Biochemist: Which surface of this Actinomyces thioredoxin does the antibody Fv cover? Here are the sequences.

Target: MPHCKALRGDDFEVAVAASELPVVVDFWAAWCGPCRQIAPAVEELAQEMQAQARFYKVDVDANPDIARMHGIKTIPTFLVFRGNQVVHRFGGARPKAAMRQEILRTLR

Starting Fv: VH: QVQLQQSAAELARPGASVKMSCKASGYTFTDYIMHWIKQRPGQGLEWIGYIIPEFDFTEYNQKFRDKTTLTADKSSSTAYMQLSSLTSEDSAVYYCARNEFLKRDLDYWGQGTLVTVSA VL: QAVVTQESALTTSPGETVTLTCRSSTGAVITEKSANWVQEKPDHLFTGLIGGTSNRVPGVPARFSGSLIGDKAALTITGAQTEDEAIYFCALGGMGGAVFGGGTKLTVL

Modelled complex:
Amino acid sequence: MPHCKALRGDDFEVAVAASELPVVVDFWAAWCGPCRQIAPAVEELAQEMQAQARFYKVDVDANPDIARMHGIKTIPTFLVFRGNQVVHRFGGARPKAAMRQEILRTLR
Amino acid sequence: QVQLQQSAAELARPGASVKMSCKASGYTFTDYIMHWIKQRPGQGLEWIGYIIPEFDFTEYNQKFRDKTTLTADKSSSTAYMQLSSLTSEDSAVYYCARNEFLKRDLDYWGQGTLVTVSA
Amino acid sequence: QAVVTQESALTTSPGETVTLTCRSSTGAVITEKSANWVQEKPDHLFTGLIGGTSNRVPGVPARFSGSLIGDKAALTITGAQTEDEAIYFCALGGMGGAVFGGGTKLTVL
């Protein structure tokens, strides 16, 4: 039962725009070794921070229009949303603590 | 036209450091990844590492982790590689190569920077 | 990745179809689909041909194509031309671990 849930097609707009909490979206692909490397840490963060943010992931191969709309050029890339606005973006296969700090920047 | 212009050849002594540049033009620098590759005379290619300028994120081949430092200056669209504690094993031509990450290619390459380490 | 293996040399003639191959000792070609093909011409002139195993770099002639054949990545030149005489490197592994093969010298007689 993952705390970082996959988003598809139309689910993206509803999940992001309606959330009362900030939304963290992990853009990834199956062929991306670094994406797979950090996936366990992202799931841990999703569980640990569930009172502070909602975590989702988007497969860029399955959702190329969403990736293009948000200017995703490299992966892994994380977007942080408040409502329908991107308030932060960061990327690379960073350690769990570093990813947490990037997300916490947007909660203050 | 995409162009990667690398800095001039370097002549250095053992133990020294050198820093070379790769100036990008003809594209949005922060939309792409920059890889660095080593070619020793008469040998093939070795991947050194990459930088994601948008995020100032680097990853290194383990062999080069203690040897190299990759940086980028977004305002000048320039990637840098510094080699430290030089030995004769570091004598090579070093290339920067652009990666359109989602296409998983290395489409454009710089002309190379020759580093010669001699006593 | 441990070792990436390519043919050391191949000879073809203008108009012929030739296929260069690239194999990882670990089989990573199949699992990652991240093979790169680059061309080296005299005086260290490198240009990218193929990325992501089959994606032709824009501007590369259509006679170059990339594919998987069994456990190998393949670069096929359909209708080779004299200017295709070059050294061809493959790289496997993608981000975080790319390994280059030793290169294939292609001669076009």

Structural biologist: It covers the active-site region around W31, the loop from K73 to I75, and the strand and loop from R89 to R94. Antibody residues are marked HC or LC and numbered sequentially along each chain; unmarked residues are the target's. Every structure and binding effect here is computed by a predictive model rather than measured. Each mutant is compared with the parent, the best design so far.

Biochemist: If HC D31→Y + HC F55→L goes in, is the complex more or less stable?

Structural biologist: Much less stable, by prediction. In the parent, HC D31 rests against K73, while HC F55 lies along R89, F90 and G91 and makes a backbone hydrogen bond to R94. Leucine may cover that strand less well than a flat ring, but the mutant has no reliable placement to inspect.

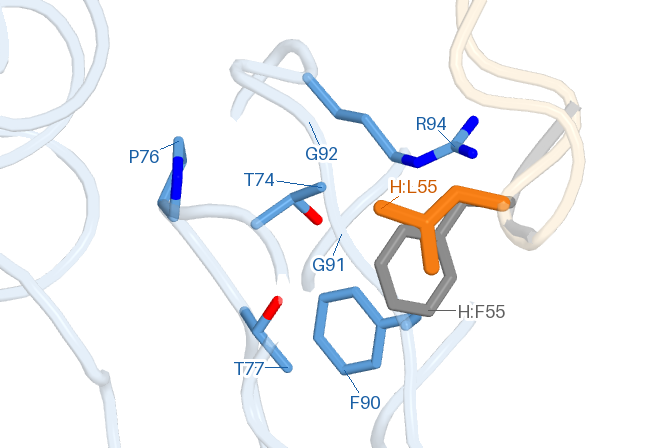
HC F55→L overlaid on the parent's pose near F90, G91 and R94, with the old side chain gray, the new one orange and target residues blue. Each close-up shows one of several predicted models, with close polar atoms joined by dashes; the text follows the consensus of the predictions, so the two can differ.

Biochemist: Does HC I52→T + HC L102→R impair binding?

Structural biologist: Yes, predicted binding is severely impaired. HC I52 only grazes T74 and G92, but HC L102 nestles against W31, K73 and I75. Arginine would bring positive charge to a largely greasy spot beside a lysine. That is a plausible cause, though the mutant's pose is too uncertain to confirm it.

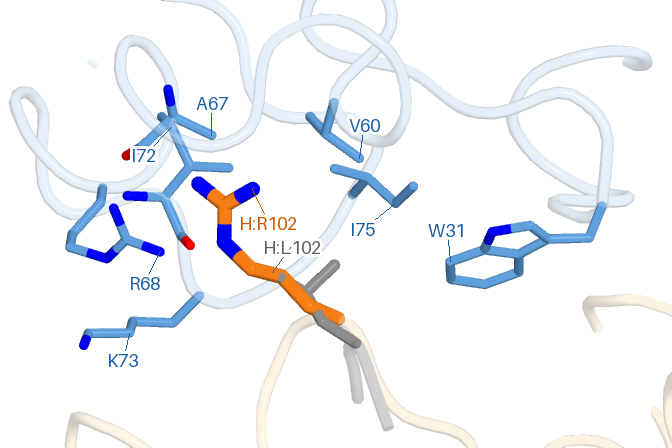
HC L102→R overlaid on the parent's pose near W31, K73 and I75.

Biochemist: Does HC Y50→W + HC F57→L favour or disfavour binding?

Structural biologist: The model strongly disfavours it. In the parent, HC Y50 brushes P34 and HC F57 covers G92, A93 and R94. One ring grows and the other disappears, and without a trustworthy pose I can't say which matters.

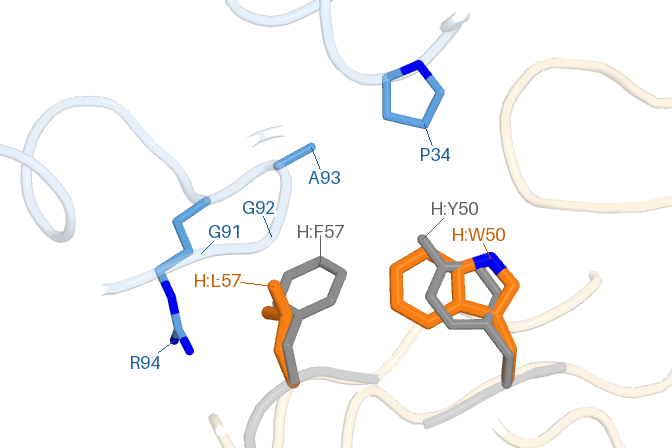
HC Y50→W + HC F57→L overlaid on the parent's pose near P34, G92, A93 and R94.

Biochemist: How's binding affected by HC D31→L + HC L102→H?

Structural biologist: Very negatively, in the prediction. Leucine removes the negative charge beside K73, and histidine puts a polar ring where HC L102 meets W31 and I75. Either could hurt; the model finds no convincing arrangement.

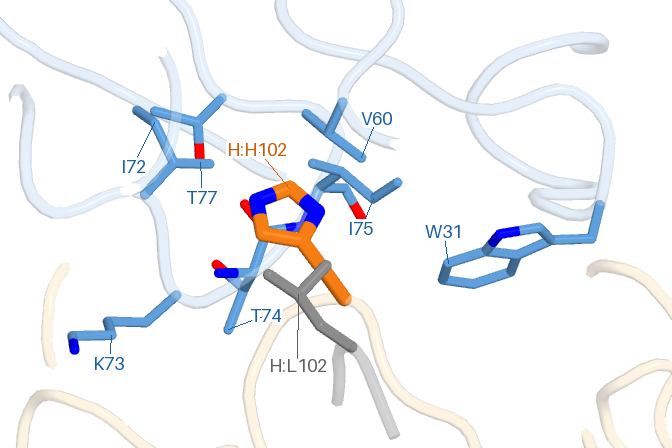
HC L102→H overlaid on the parent's pose near W31, K73 and I75.

Biochemist: Say we engineer in HC L102→I + LC E32→R. Gain, loss, or no real change?

Structural biologist: A large predicted loss. Isoleucine only skims W31, I72 and K73, giving up leucine's hold on I75. LC E32 was loosely near W31 and R36; arginine now presses against R36, probably with repulsion. HC F101 picks up C32, but HC F55 loses R89.

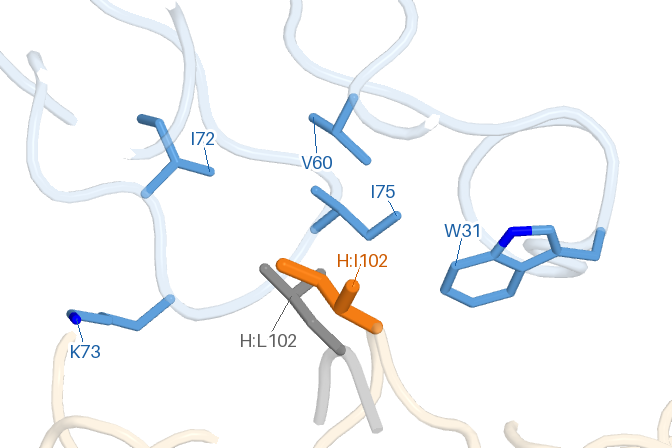
HC L102→I near W31, I72, K73 and I75.

Biochemist: With HC L102→I + LC E32→M, is the complex more or less stable?

Structural biologist: Far less stable, as modelled. Neither new side chain keeps a lasting contact. Methionine is neutral, so repulsion from R36 can't explain both mutants. I suspect their shared isoleucine, which branches closer to the backbone than leucine, though it is never tested alone.

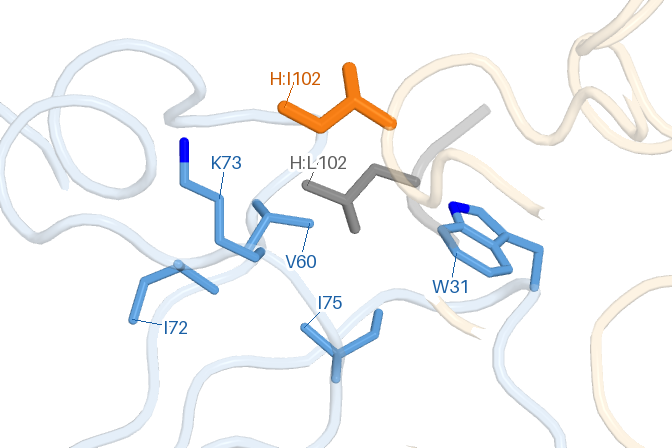
HC L102→I beside W31, V60, K73 and I75.

Biochemist: Does HC F55→S + HC F57→Y impair binding?

Structural biologist: Yes, badly, the model says. Serine meets G92 in place of the R89 to G91 strand, and tyrosine leaves G92 to R94 for G33, P34 and Q37. The whole Fv shifts: LC M95 reaches W31, but HC I33 loses T74, HC L102 loses W31, and the salt bridge from HC E54 to R89 breaks. The HC F55 ring may be an anchor.

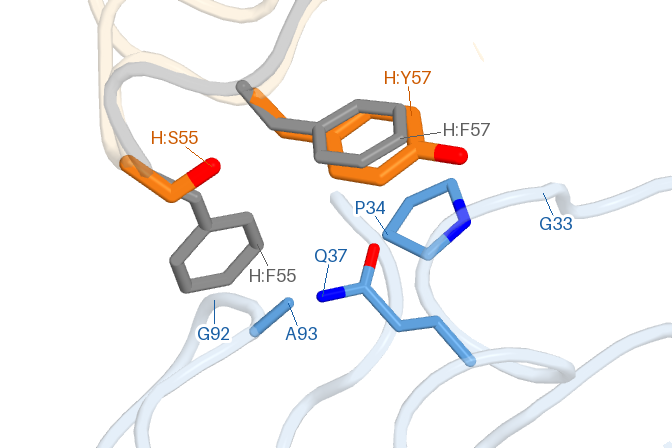
HC F55→S + HC F57→Y near G33, P34, Q37 and G92, with the parent overlaid on the new pose.

Biochemist: Does HC F57→S + LC E32→Y favour or disfavour binding?

Structural biologist: It favours predicted binding, so this becomes the parent. Serine retains only a light touch on G91, G92 and A93, whereas tyrosine turns glutamate's marginal contact into packing against A30, W31 and R36. An aromatic ring suits tryptophan and arginine neighbours. HC E59 also reaches P34, and LC M95 meets W31 and forms a backbone hydrogen bond with G33, although HC F55 loses R89. A better grip around W31 may be the reason, but the swaps share the credit.

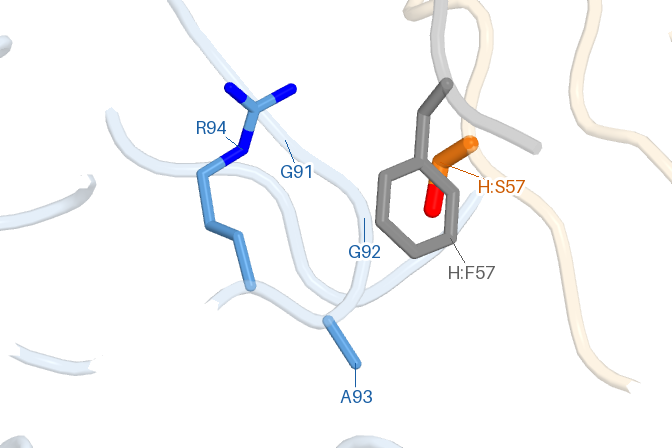
HC F57→S near G91, G92, A93 and R94.

Biochemist: How's binding affected by HC I52→S + LC M95→Q?

Structural biologist: Positively, by prediction, and both swaps carry forward. HC I52 sits against T74 in the parent, and serine hardly reaches it. Glutamine only grazes W31 and G33, where methionine had packing and the backbone bond. These lighter contacts don't explain the improvement.

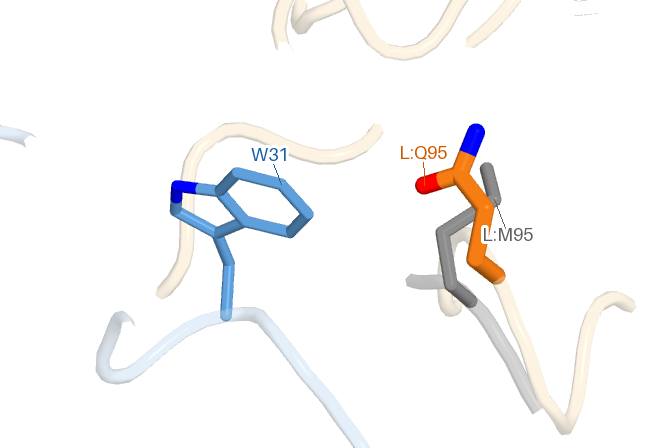
LC M95→Q beside W31.

Biochemist: Say we make HC F55→S + LC Y32→S. Gain, loss, or no real change?

Structural biologist: A heavy computed loss. In this parent HC F55 spans T77 and R89 to G91, and LC Y32 covers A30, W31 and R36. Serines are probably too small to replace those rings, and the model can no longer place the Fv with confidence.

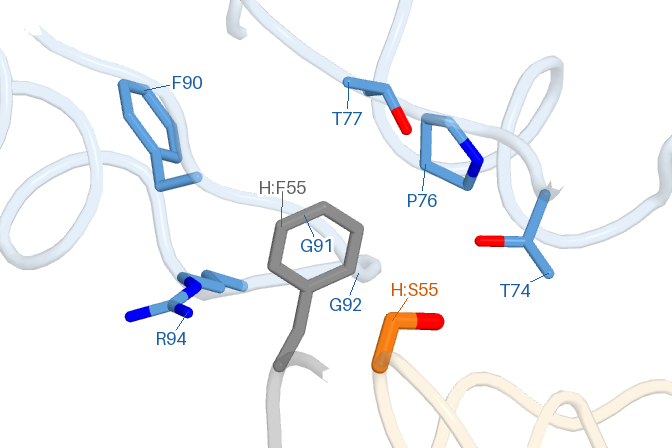
HC F55→S near T77, F90, G91 and R94.

Biochemist: If HC F101→T + LC G94→I goes in, is the complex more or less stable?

Structural biologist: More stable in the prediction, making it the new parent. Threonine keeps phenylalanine's contacts with W31 and T74 but drops I75. LC 94 has no consistent target contact before or after, yet neighbouring LC Q95 gains the backbone hydrogen bond with G33. Isoleucine may stiffen that loop, or the smaller threonine may let the Fv settle differently.

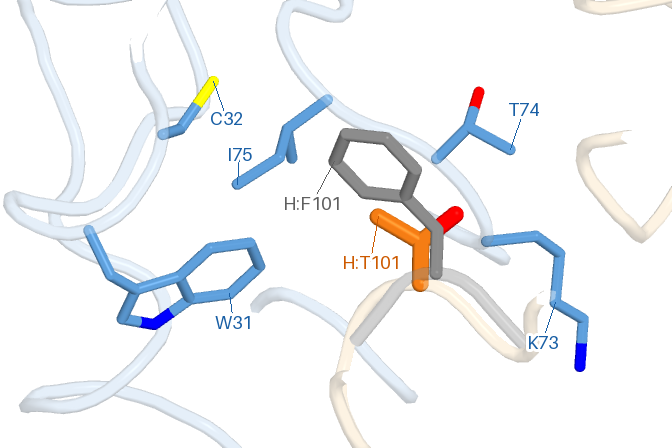
HC F101→T near W31, T74 and I75.

Biochemist: Does HC E59→K + LC G96→L impair binding?

Structural biologist: Yes, it is expected to weaken sharply. Lysine loses glutamate's contact with P34. Leucine reaches W31, where glycine just brushed P34. HC E54 gains a hydrogen bond to T74 and HC F55 meets G92, but HC F55 loses R89 and LC Y32 loses R36. The added bulk or reversed charge may disturb the fit.

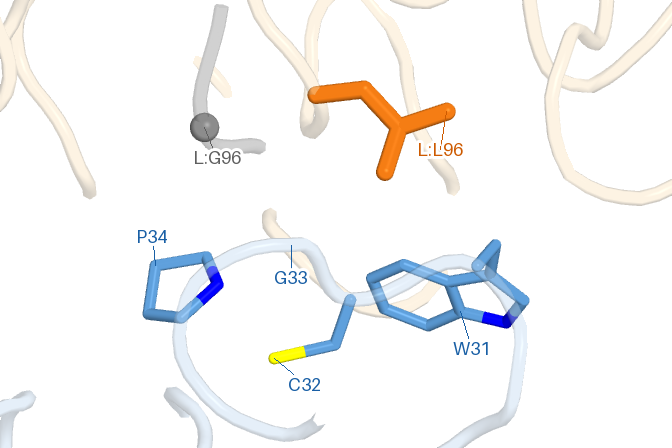
LC G96→L near W31, G33 and P34.

Biochemist: Does HC Y50→W + LC G96→D favour or disfavour binding?

Structural biologist: It disfavours binding, according to the model. Tryptophan sits more firmly on P34 than tyrosine does, and aspartate adds a salt bridge to R36 and a hydrogen bond to the G33 backbone. However, LC Q95 loses its own bond to G33, and HC F55 loses R89. Attractive new contacts apparently needn't repay the ones they displace.

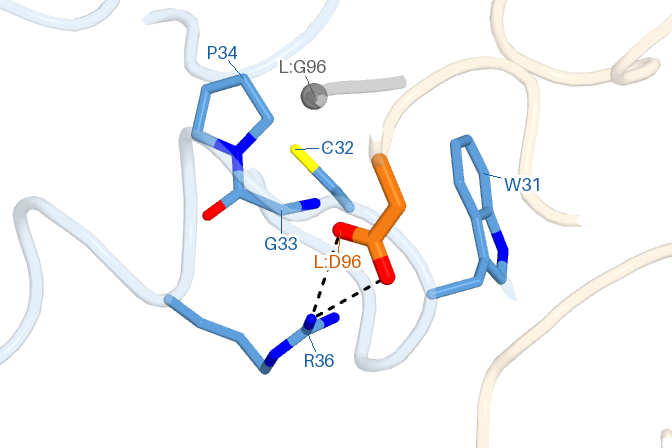
LC G96→D near G33, P34 and R36.

Biochemist: How's binding affected by HC D31→L + HC R104→E?

Structural biologist: The predicted effect is strongly negative. The acid beside K73 goes, as does the arginine lying against W31. Glutamate is shorter and oppositely charged, so it probably suits a tryptophan ring less well. With no dependable pose, I can't separate the effects.

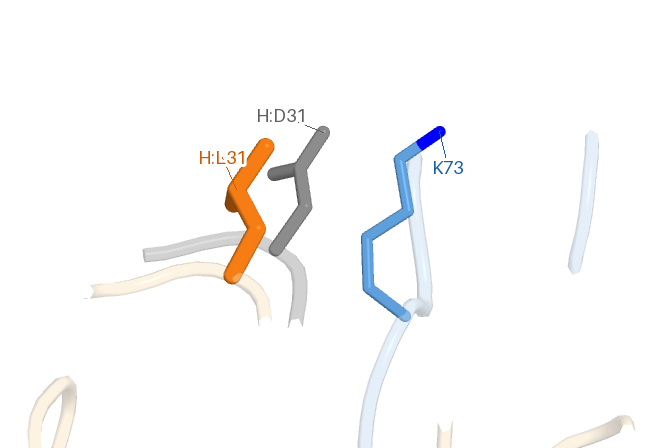
HC D31→L beside K73.

Biochemist: Say we introduce HC D31→E + HC E54→L. Gain, loss, or no real change?

Structural biologist: A large loss, as computed. Glutamate preserves both the negative charge and the contact with K73. Leucine gives up the salt bridge to R89 and merely skims T74. That missing bridge is the likelier cause, though the longer acid at HC 31 could contribute.

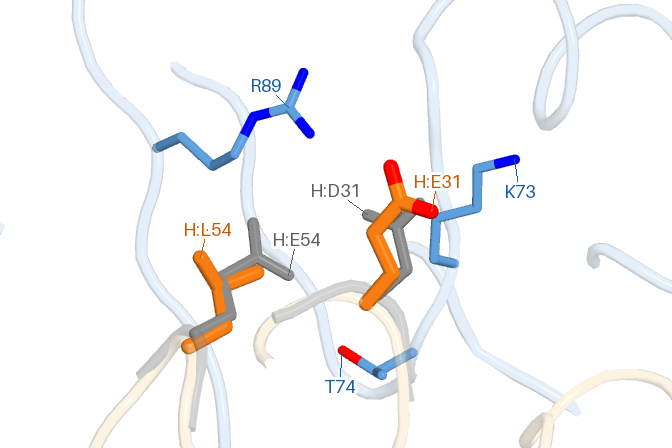
HC D31→E + HC E54→L near K73, T74 and R89.

Biochemist: With HC R104→L + LC Y32→F, is the complex more or less stable?

Structural biologist: It is predicted to be much less stable. Both parent residues lean on W31, and LC Y32 also hydrogen-bonds to R36, which phenylalanine's side chain cannot do. Neither replacement holds a target contact. HC L102 gains V60, K73 and T74, but HC D31 loses K73, HC F55 loses R89 and HC T101 loses W31. Hydrophobicity alone seems insufficient here.

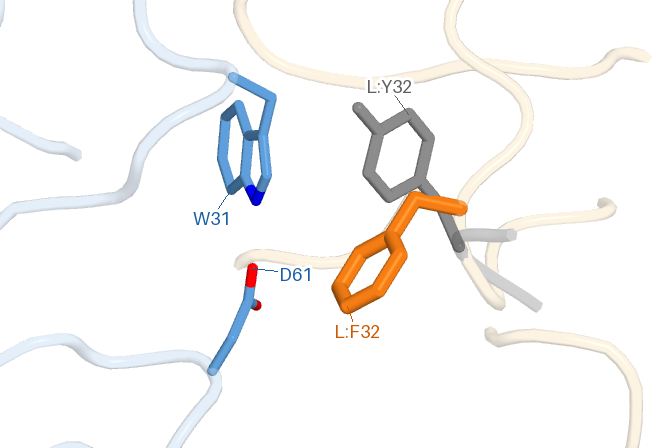
LC Y32→F near W31 and D61, with the parent overlaid on the new pose.

Biochemist: Does HC S57→F + HC T101→F impair binding?

Structural biologist: Yes, modelled binding is impaired. Both starting rings return: HC F57 covers G92 and A93, which serine scarcely engages, and HC F101 adds C32 and I75 to threonine's W31 and T74. HC L102 gains K73, but HC F55 loses R89 and HC E59 loses P34. The smaller pair seems to suit this background better, though I can't apportion the effect.

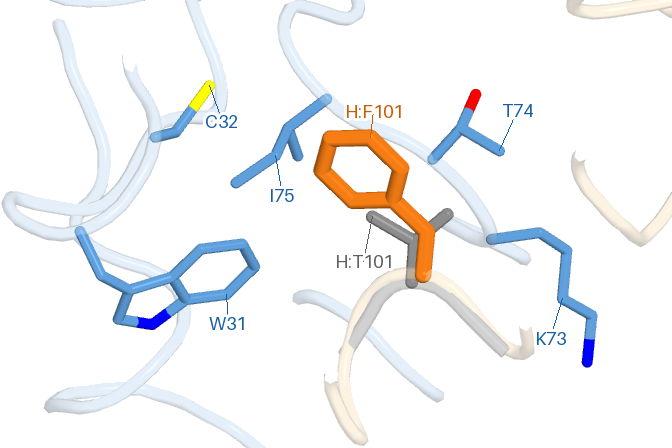
HC T101→F near W31, C32, T74 and I75.

Biochemist: Which design comes out best overall?

Structural biologist: The current parent, carrying HC I52→S + HC F57→S + HC F101→T + LC E32→Y + LC G94→I + LC M95→Q. Its interface is confidently modelled, and its predicted binding is far better than the starting Fv's.

Final Fv: VH: QVQLQQSAAELARPGASVKMSCKASGYTFTDYIMHWIKQRPGQGLEWIGYISPEFDSTEYNQKFRDKTTLTADKSSSTAYMQLSSLTSEDSAVYYCARNETLKRDLDYWGQGTLVTVSA VL: QAVVTQESALTTSPGETVTLTCRSSTGAVITYKSANWVQEKPDHLFTGLIGGTSNRVPGVPARFSGSLIGDKAALTITGAQTEDEAIYFCALGIQGGAVFGGGTKLTVL

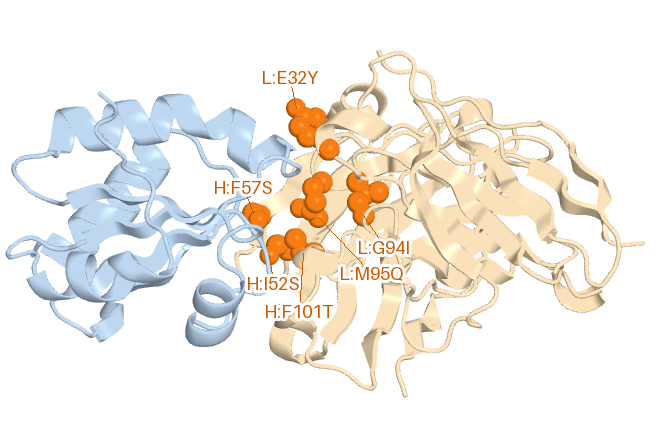
The whole final complex, with the target pale blue, the Fv pale orange and side chains that differ from the start as orange spheres.

Biochemist: So what does this target want from a binder?

Structural biologist: The predictions favour surrounding W31 with leucine at HC 102, arginine at HC 104, threonine at HC 101 and tyrosine at LC 32, which also hydrogen-bonds to R36. Nearby, LC Q95 bonds to the G33 backbone and HC E59 rests on P34. Across the site, they favour phenylalanine at HC 55 along the R89 to G91 strand, HC I33 against T74, and acids facing the target's positive charges: HC E54 at R89 and HC D31 at K73. Serines at HC 52 and HC 57 fit the best design.

Since every swap comes paired, single-position preferences remain inferences. On that basis, avoid replacing HC L102, even with isoleucine, shrinking HC F55, removing those acids, putting positive charge beside R36, or enlarging HC Y50 or LC G96. Above all, avoid adding bulk at the expense of contacts already in place.